The target is a MalT-like TPR region domain-containing protein from Bryopsida, possibly a single domain of it.

Target sequence: MASLQASIEWCKEGNKDHELLLLLVKKQQAISLYDNNEVNSAKAKFEELLELERKEYGGSSVIIAETLKYLGDVHVALKDKTQAAKHYSRALHILRKQLGPIDKTVKQFEQYIKQLNL

Starting nanobody (VHH), numbered sequentially along the chain: QVQLVESGGGLVQPGGSLRLSCAASGFTVSDATMAWFRQAPGKEREGVSWLLSGLGATTYVDSVKDRFTISRHNANNTVYLQMNMLKPEDTAIYYCAALRTPRGSRGGPPELYWGQGTQVTVSS

All structures and all effects of sequence changes described here come from computation, not from measurement.

## Candidate 1: Y113F

Tyr113, in the binder's CDR3, rests against target Met1. Removing its hydroxyl is predicted to leave binding about the same, so the starting sequence remains the working design. Phe113 makes no lasting contact, suggesting that the Met1 interaction contributes little.

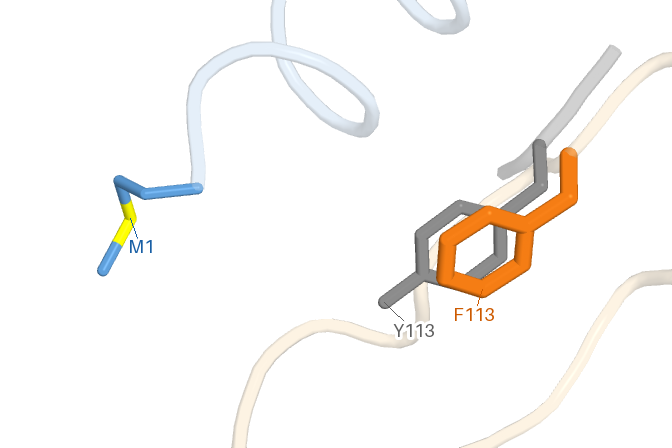
Y113F beside target Met1, with the old side chain gray, the new one orange and target residues blue. Throughout, dashed lines are the polar contacts of just the one model drawn; the discussion ignores those that don't recur across predictions.

## Candidate 2: L55M/G107Y

Leu55 in CDR2 lies against target Glu66, Lys69 and Phe109, and its backbone hydrogen-bonds to Glu66. The backbone of Gly107 in CDR3 bonds to target Gln29 and Ser32. The swaps are expected to reduce affinity sharply. No reliable complex emerges; a ring may not fit where glycine approaches the target helix, though either swap could be responsible.

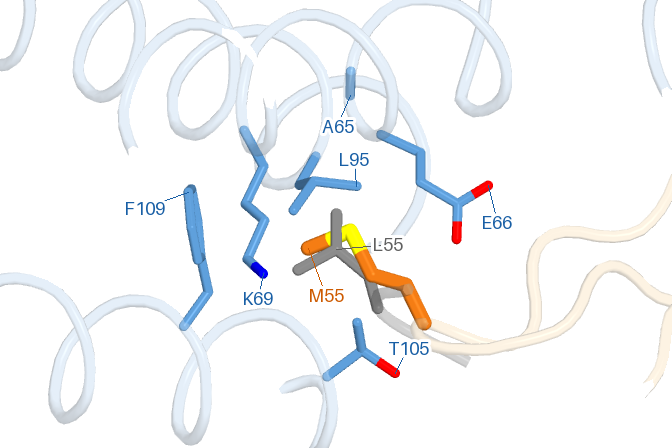
L55M with target Glu66, Lys69, Leu95 and Phe109.

## Candidate 3: L52Y/T101F

Leu52 in CDR2 contacts target Leu24, Ile63 and Glu66, while Thr101 in CDR3 hydrogen-bonds to target Gln28 and touches Ser32. This pair is predicted to diminish binding greatly. The binding mode becomes uncertain, perhaps because the rings crowd the interface or because phenylalanine lacks threonine's hydroxyl.

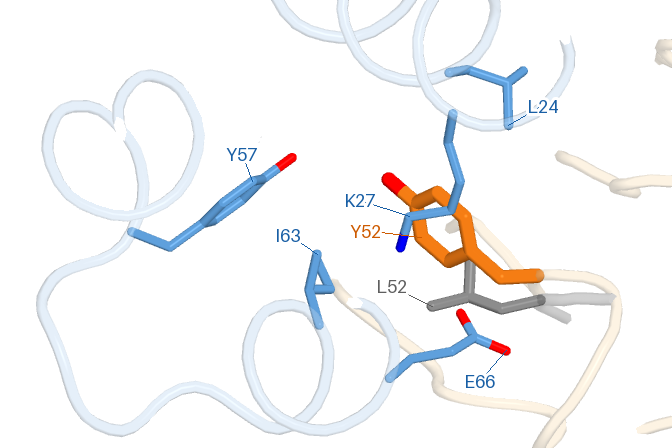
L52Y with target Leu24, Ile63 and Glu66.

## Candidate 4: A57V/E111D

Ala57 in CDR2 sits against target Val62 and Glu66, and Glu111 in CDR3 grazes target Met1. Together the swaps are expected to enhance affinity, and both enter the working design. Val57 keeps the Val62 contact, Asp111 has no stable partner, and binder Gly56 loses a backbone bond to target Glu66. Valine may cover the nonpolar Val62 better, but the contacts do not explain the gain.

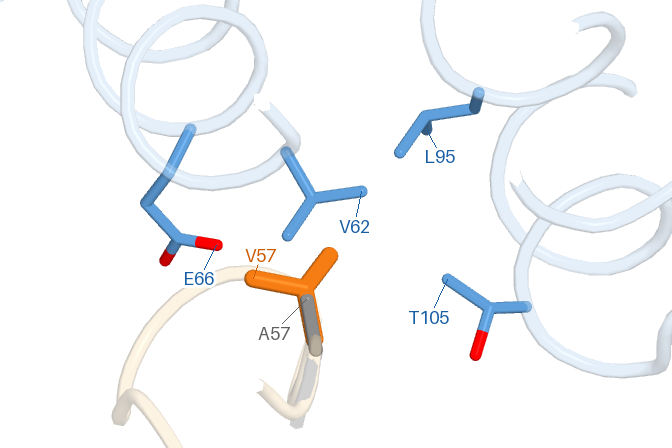
A57V with target Val62, Glu66, Leu95 and Thr105.

## Candidate 5: G54R

Gly54 in CDR2 hydrogen-bonds through its backbone to target Glu66 and Tyr70. Predicted affinity hardly moves, and the swap is not kept. Arg54 trades those bonds for a salt bridge with target Asp35, and binder Thr101 loses a bond to target Gln28, so gains and losses may cancel.

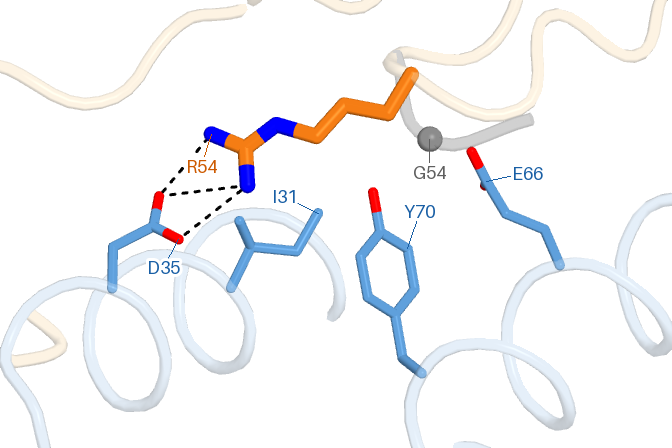
G54R with target Asp35, Glu66 and Tyr70.

## Candidate 6: S53R/G107L

Ser53 in CDR2 only brushes target Gln28, Ile31, Glu66 and Tyr70; Gly107 supplies backbone bonds to target Gln29 and Ser32. The candidate is expected to reduce affinity substantially. Arg53 reaches target Ile31 and pairs with Asp35, while Leu107 meets target Leu33 but lacks glycine's bonds. Their loss may outweigh the new contacts.

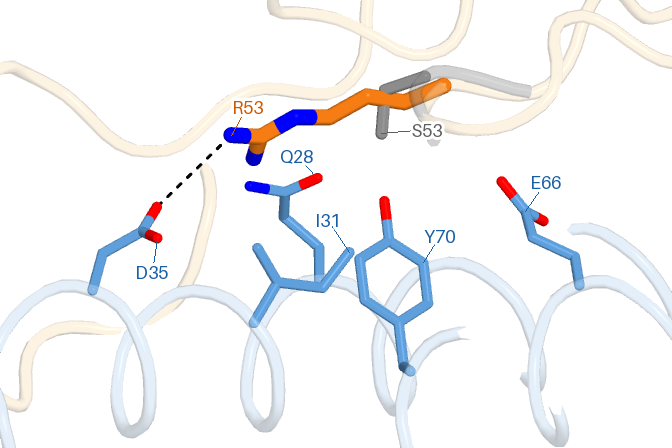
S53R with target Gln28, Ile31 and Asp35.

## Candidate 7: S53M

The loosely engaged Ser53 now changes alone. Methionine is predicted to boost binding and joins the working design. It lies against target Gln28 and Ile31, and the backbone of binder Leu99 gains a bond to Gln28, although binder Thr101 loses some contact. The flexible, nonpolar side chain probably fills space that serine left open.

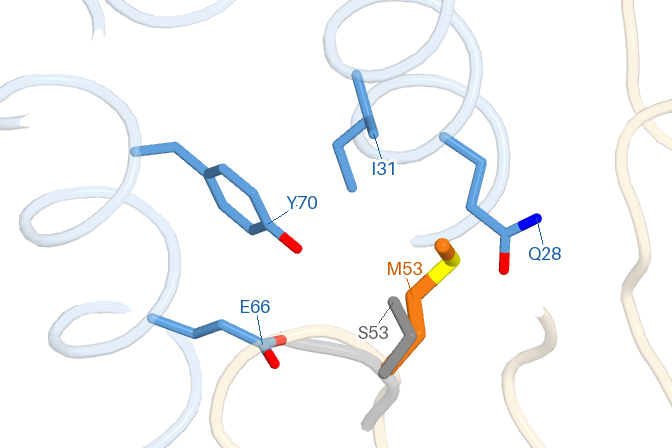
S53M with target Gln28, Ile31, Glu66 and Tyr70.

## Candidate 8: L55S/G56K

Leu55 covers target Glu66, Lys69 and Phe109, whereas its CDR2 neighbor Gly56 just skims Glu66. Swapping both is expected to reduce affinity severely. Neither new residue engages firmly, and binder Leu52 and Leu99 lose packing on target Leu24 and Gln28, respectively. Removing a hydrophobic anchor may let the nanobody shift, though the lysine could contribute.

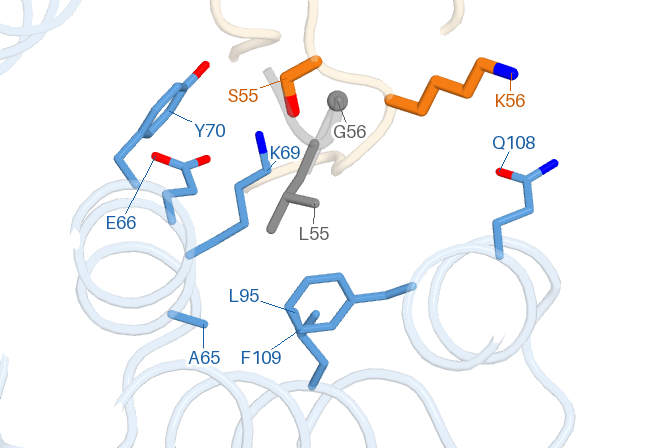
L55S/G56K with target Glu66, Lys69, Tyr70 and Phe109.

## Candidate 9: R100P/S105D

In CDR3, Arg100 lightly touches target Gln28, and the Ser105 backbone bonds to target Asn36. These swaps are predicted to diminish binding. Pro100 stays marginal, Asp105 has no consistent contact, and binder Met53 leaves target Gln28. Proline may distort the loop, or aspartate may be disfavored near target Glu38.

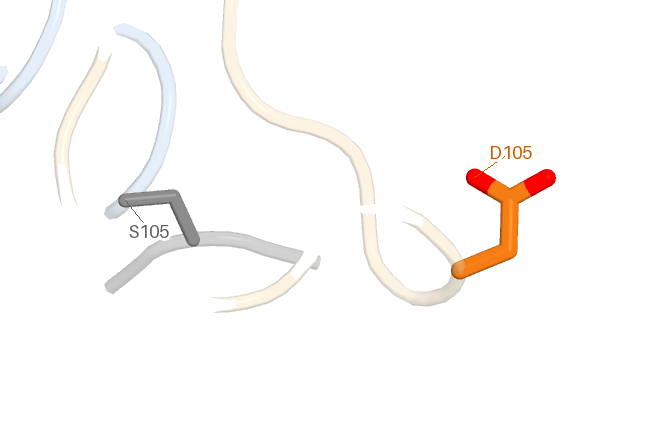
S105D, with the old binder laid onto the new pose and no target residue close enough to draw.

## Candidate 10: W50R

Trp50 in CDR2 lies across target Leu20, Leu21 and Leu24. Arginine here is expected to reduce affinity drastically. It forms a salt bridge with target Asp17 but gives up the leucine contacts. An exposed ion pair apparently cannot replace the burial of this hydrophobic patch.

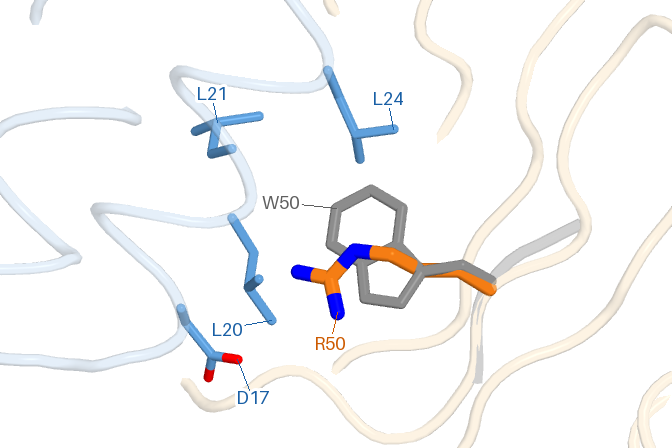
W50R with target Asp17, Leu20, Leu21 and Leu24.

## Candidate 11: L52E/L99Y

Leu52 touches target Leu24 and Glu66. Leu99 in CDR3 nestles among target Leu21, Leu24, Val25 and Gln28, with a backbone bond to Gln28. The combination is predicted to diminish binding strongly. Glu52 pairs with target Lys27 but sits near the like-charged Glu66, and Tyr99 retains only target Leu21 and Val25. Repulsion and poorer fit are both plausible causes.

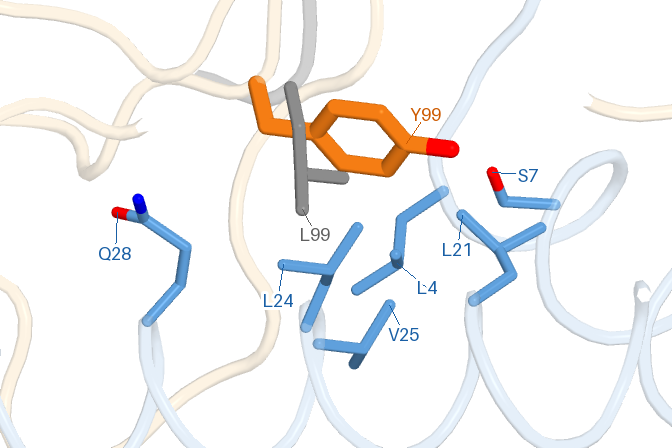
L99Y with target Leu21, Leu24, Val25 and Gln28.

## Candidate 12: R100Q/P109L

Arg100 grazes target Gln28, and Pro109, also in CDR3, grazes target Leu4 and Gln29. Affinity is expected to stay much the same, and neither swap is retained. Leu109 settles against target Leu4 while Gln100 remains peripheral, so extra packing at this edge seems to add little.

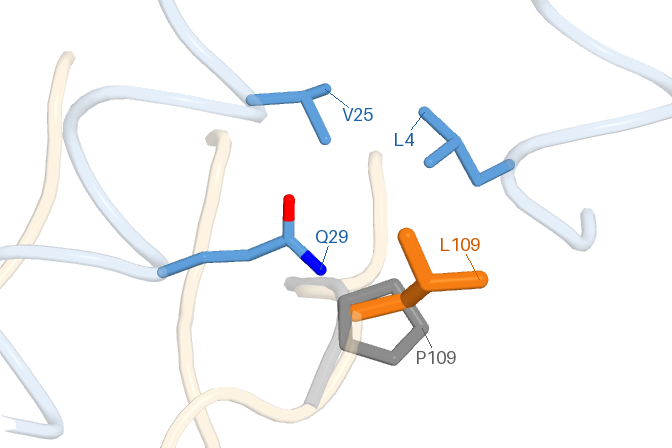
P109L with target Leu4, Val25 and Gln29.

## Candidate 13: R100Y

Arg100, with its faint contact to target Gln28, is replaced alone. No appreciable change in binding is predicted, and the working design stands. Tyr100 is equally detached, suggesting that neither the charge nor the ring matters much here.

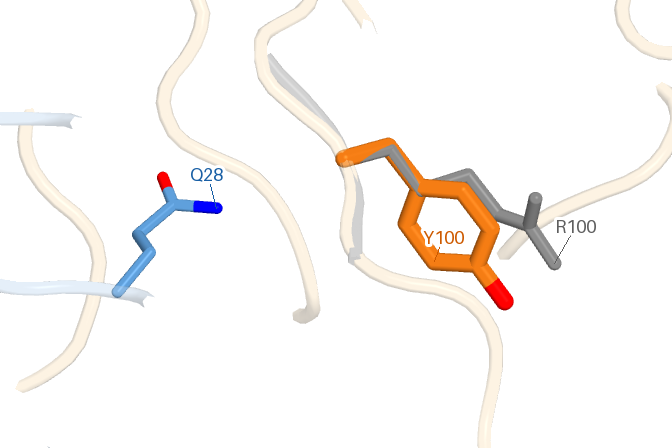
R100Y beside target Gln28.

## Candidate 14: L55Y/G108M

Leu55 rests on target Glu66, Lys69 and Phe109, while Gly108 in CDR3 skirts target Gln29 and Ser32. The two swaps are expected to reduce affinity steeply. No dependable pose results. Tyrosine may be too large for its site, or the loop may need glycine's flexibility.

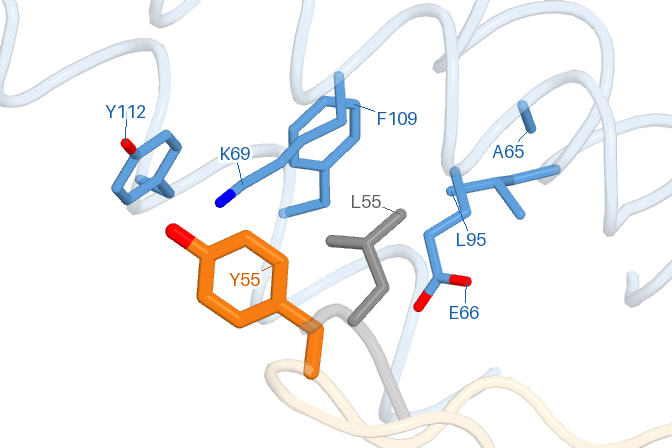
L55Y, laid onto the earlier design's pose, with target Glu66, Lys69 and Phe109.

## Candidate 15: L55G/L99Q

Leu55 contacts the patch around target Phe109, and Leu99 the one around target Leu24 and Val25. Replacing both is predicted to diminish binding heavily. The nanobody cannot be placed reliably, plausibly because two nonpolar contacts are weakened at once.

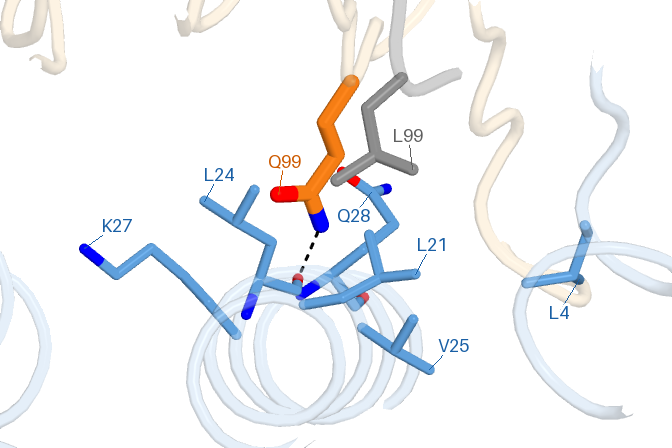
L99Q with target Leu21, Leu24, Val25 and Gln28.

## Candidate 16: L99F/P109R

Leu99 fits against target Leu21, Leu24, Val25 and Gln28, and Pro109 lies loosely by target Leu4 and Gln29. This candidate is expected to reduce affinity by a wide margin. Phe99 loses target Leu21 and the backbone bond to Gln28, Arg109 finds no partner, and binder Thr33 and Met53 also release Gln28. Shape may matter as much as hydrophobicity at position 99, although the swaps are not separated.

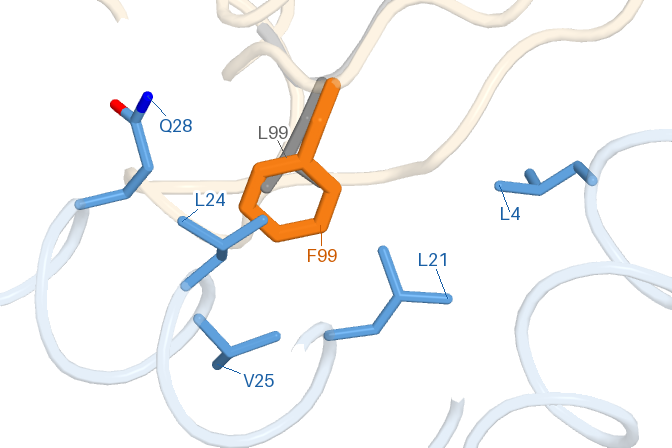
L99F with target Leu21, Leu24, Val25 and Gln28.

## Candidate 17: L52T/G56P

Leu52 lies against target Leu24 and Glu66, and Gly56 makes only glancing contact with Glu66. The pair is predicted to boost binding, and both swaps pass into the working design. Thr52 gives up Leu24 but hydrogen-bonds to Glu66, while Pro56 stays at the margin. Binder Gly54 gains a backbone bond to Glu66, and binder Leu55 reaches target Leu95. The hydroxyl suits the carboxylate and proline may stiffen the turn, so either could account for the gain.

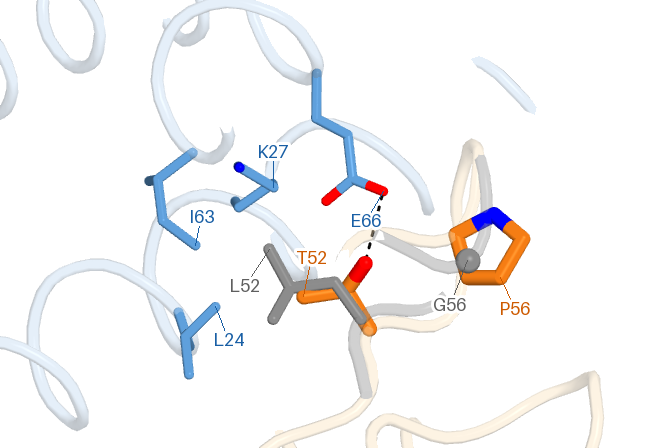
L52T/G56P with target Leu24, Lys27, Ile63 and Glu66.

## Candidate 18: V57K/T101Q

Val57 contacts target Val62 and Glu66, and Thr101 hydrogen-bonds to target Gln28. These swaps are expected to reduce affinity considerably. The predicted pose is unreliable; long polar side chains may fit poorly where compact, branched ones sat.

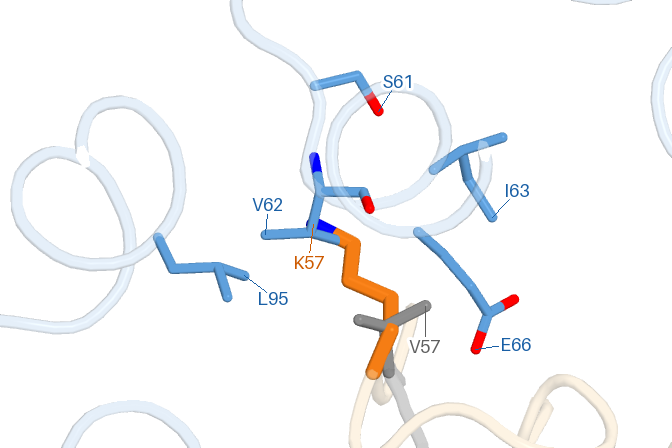
V57K, laid onto the earlier design's pose, with target Val62, Ile63 and Glu66.

## Final design and target preferences

Candidate 17 is the best overall, carrying L52T/S53M/G56P/A57V/E111D. Its interface is modelled with confidence, and it is expected to enhance affinity greatly over the starting nanobody.

Final sequence: QVQLVESGGGLVQPGGSLRLSCAASGFTVSDATMAWFRQAPGKEREGVSWLTMGLPVTTYVDSVKDRFTISRHNANNTVYLQMNMLKPEDTAIYYCAALRTPRGSRGGPPDLYWGQGTQVTVSS

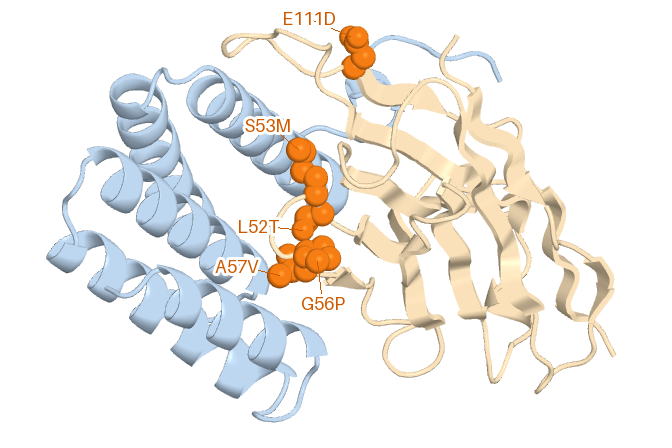
The final complex, with the target pale blue, the binder pale orange and side chains that differ from the start as orange spheres.

The predictions favor hydrophobic cover for the target's helical face: binder Trp50 and Leu99 over target Leu20, Leu21, Leu24 and Val25, binder Met53 on target Ile31, binder Leu55 by target Leu95 and Phe109, and binder Val57 on target Val62. They also favor hydrogen bonds to two polar target residues. Glu66 is held by binder Thr52 and the backbones of Gly54 and Leu55, and Gln28 by binder Thr33, Thr101 and the Leu99 backbone. Glycine at binder position 107 appears to let the backbone reach target Gln29 and Ser32.

The predictions argue against trading this packing for salt bridges, most clearly at binder Trp50. They also suggest avoiding a negative charge beside target Glu66, bulky residues at binder position 107, and replacements of binder Leu55, Leu99 or Thr101, although these were tested only in pairs. Binder positions 100 and 113 appear more tolerant, but the swaps tried there offer no predicted gain.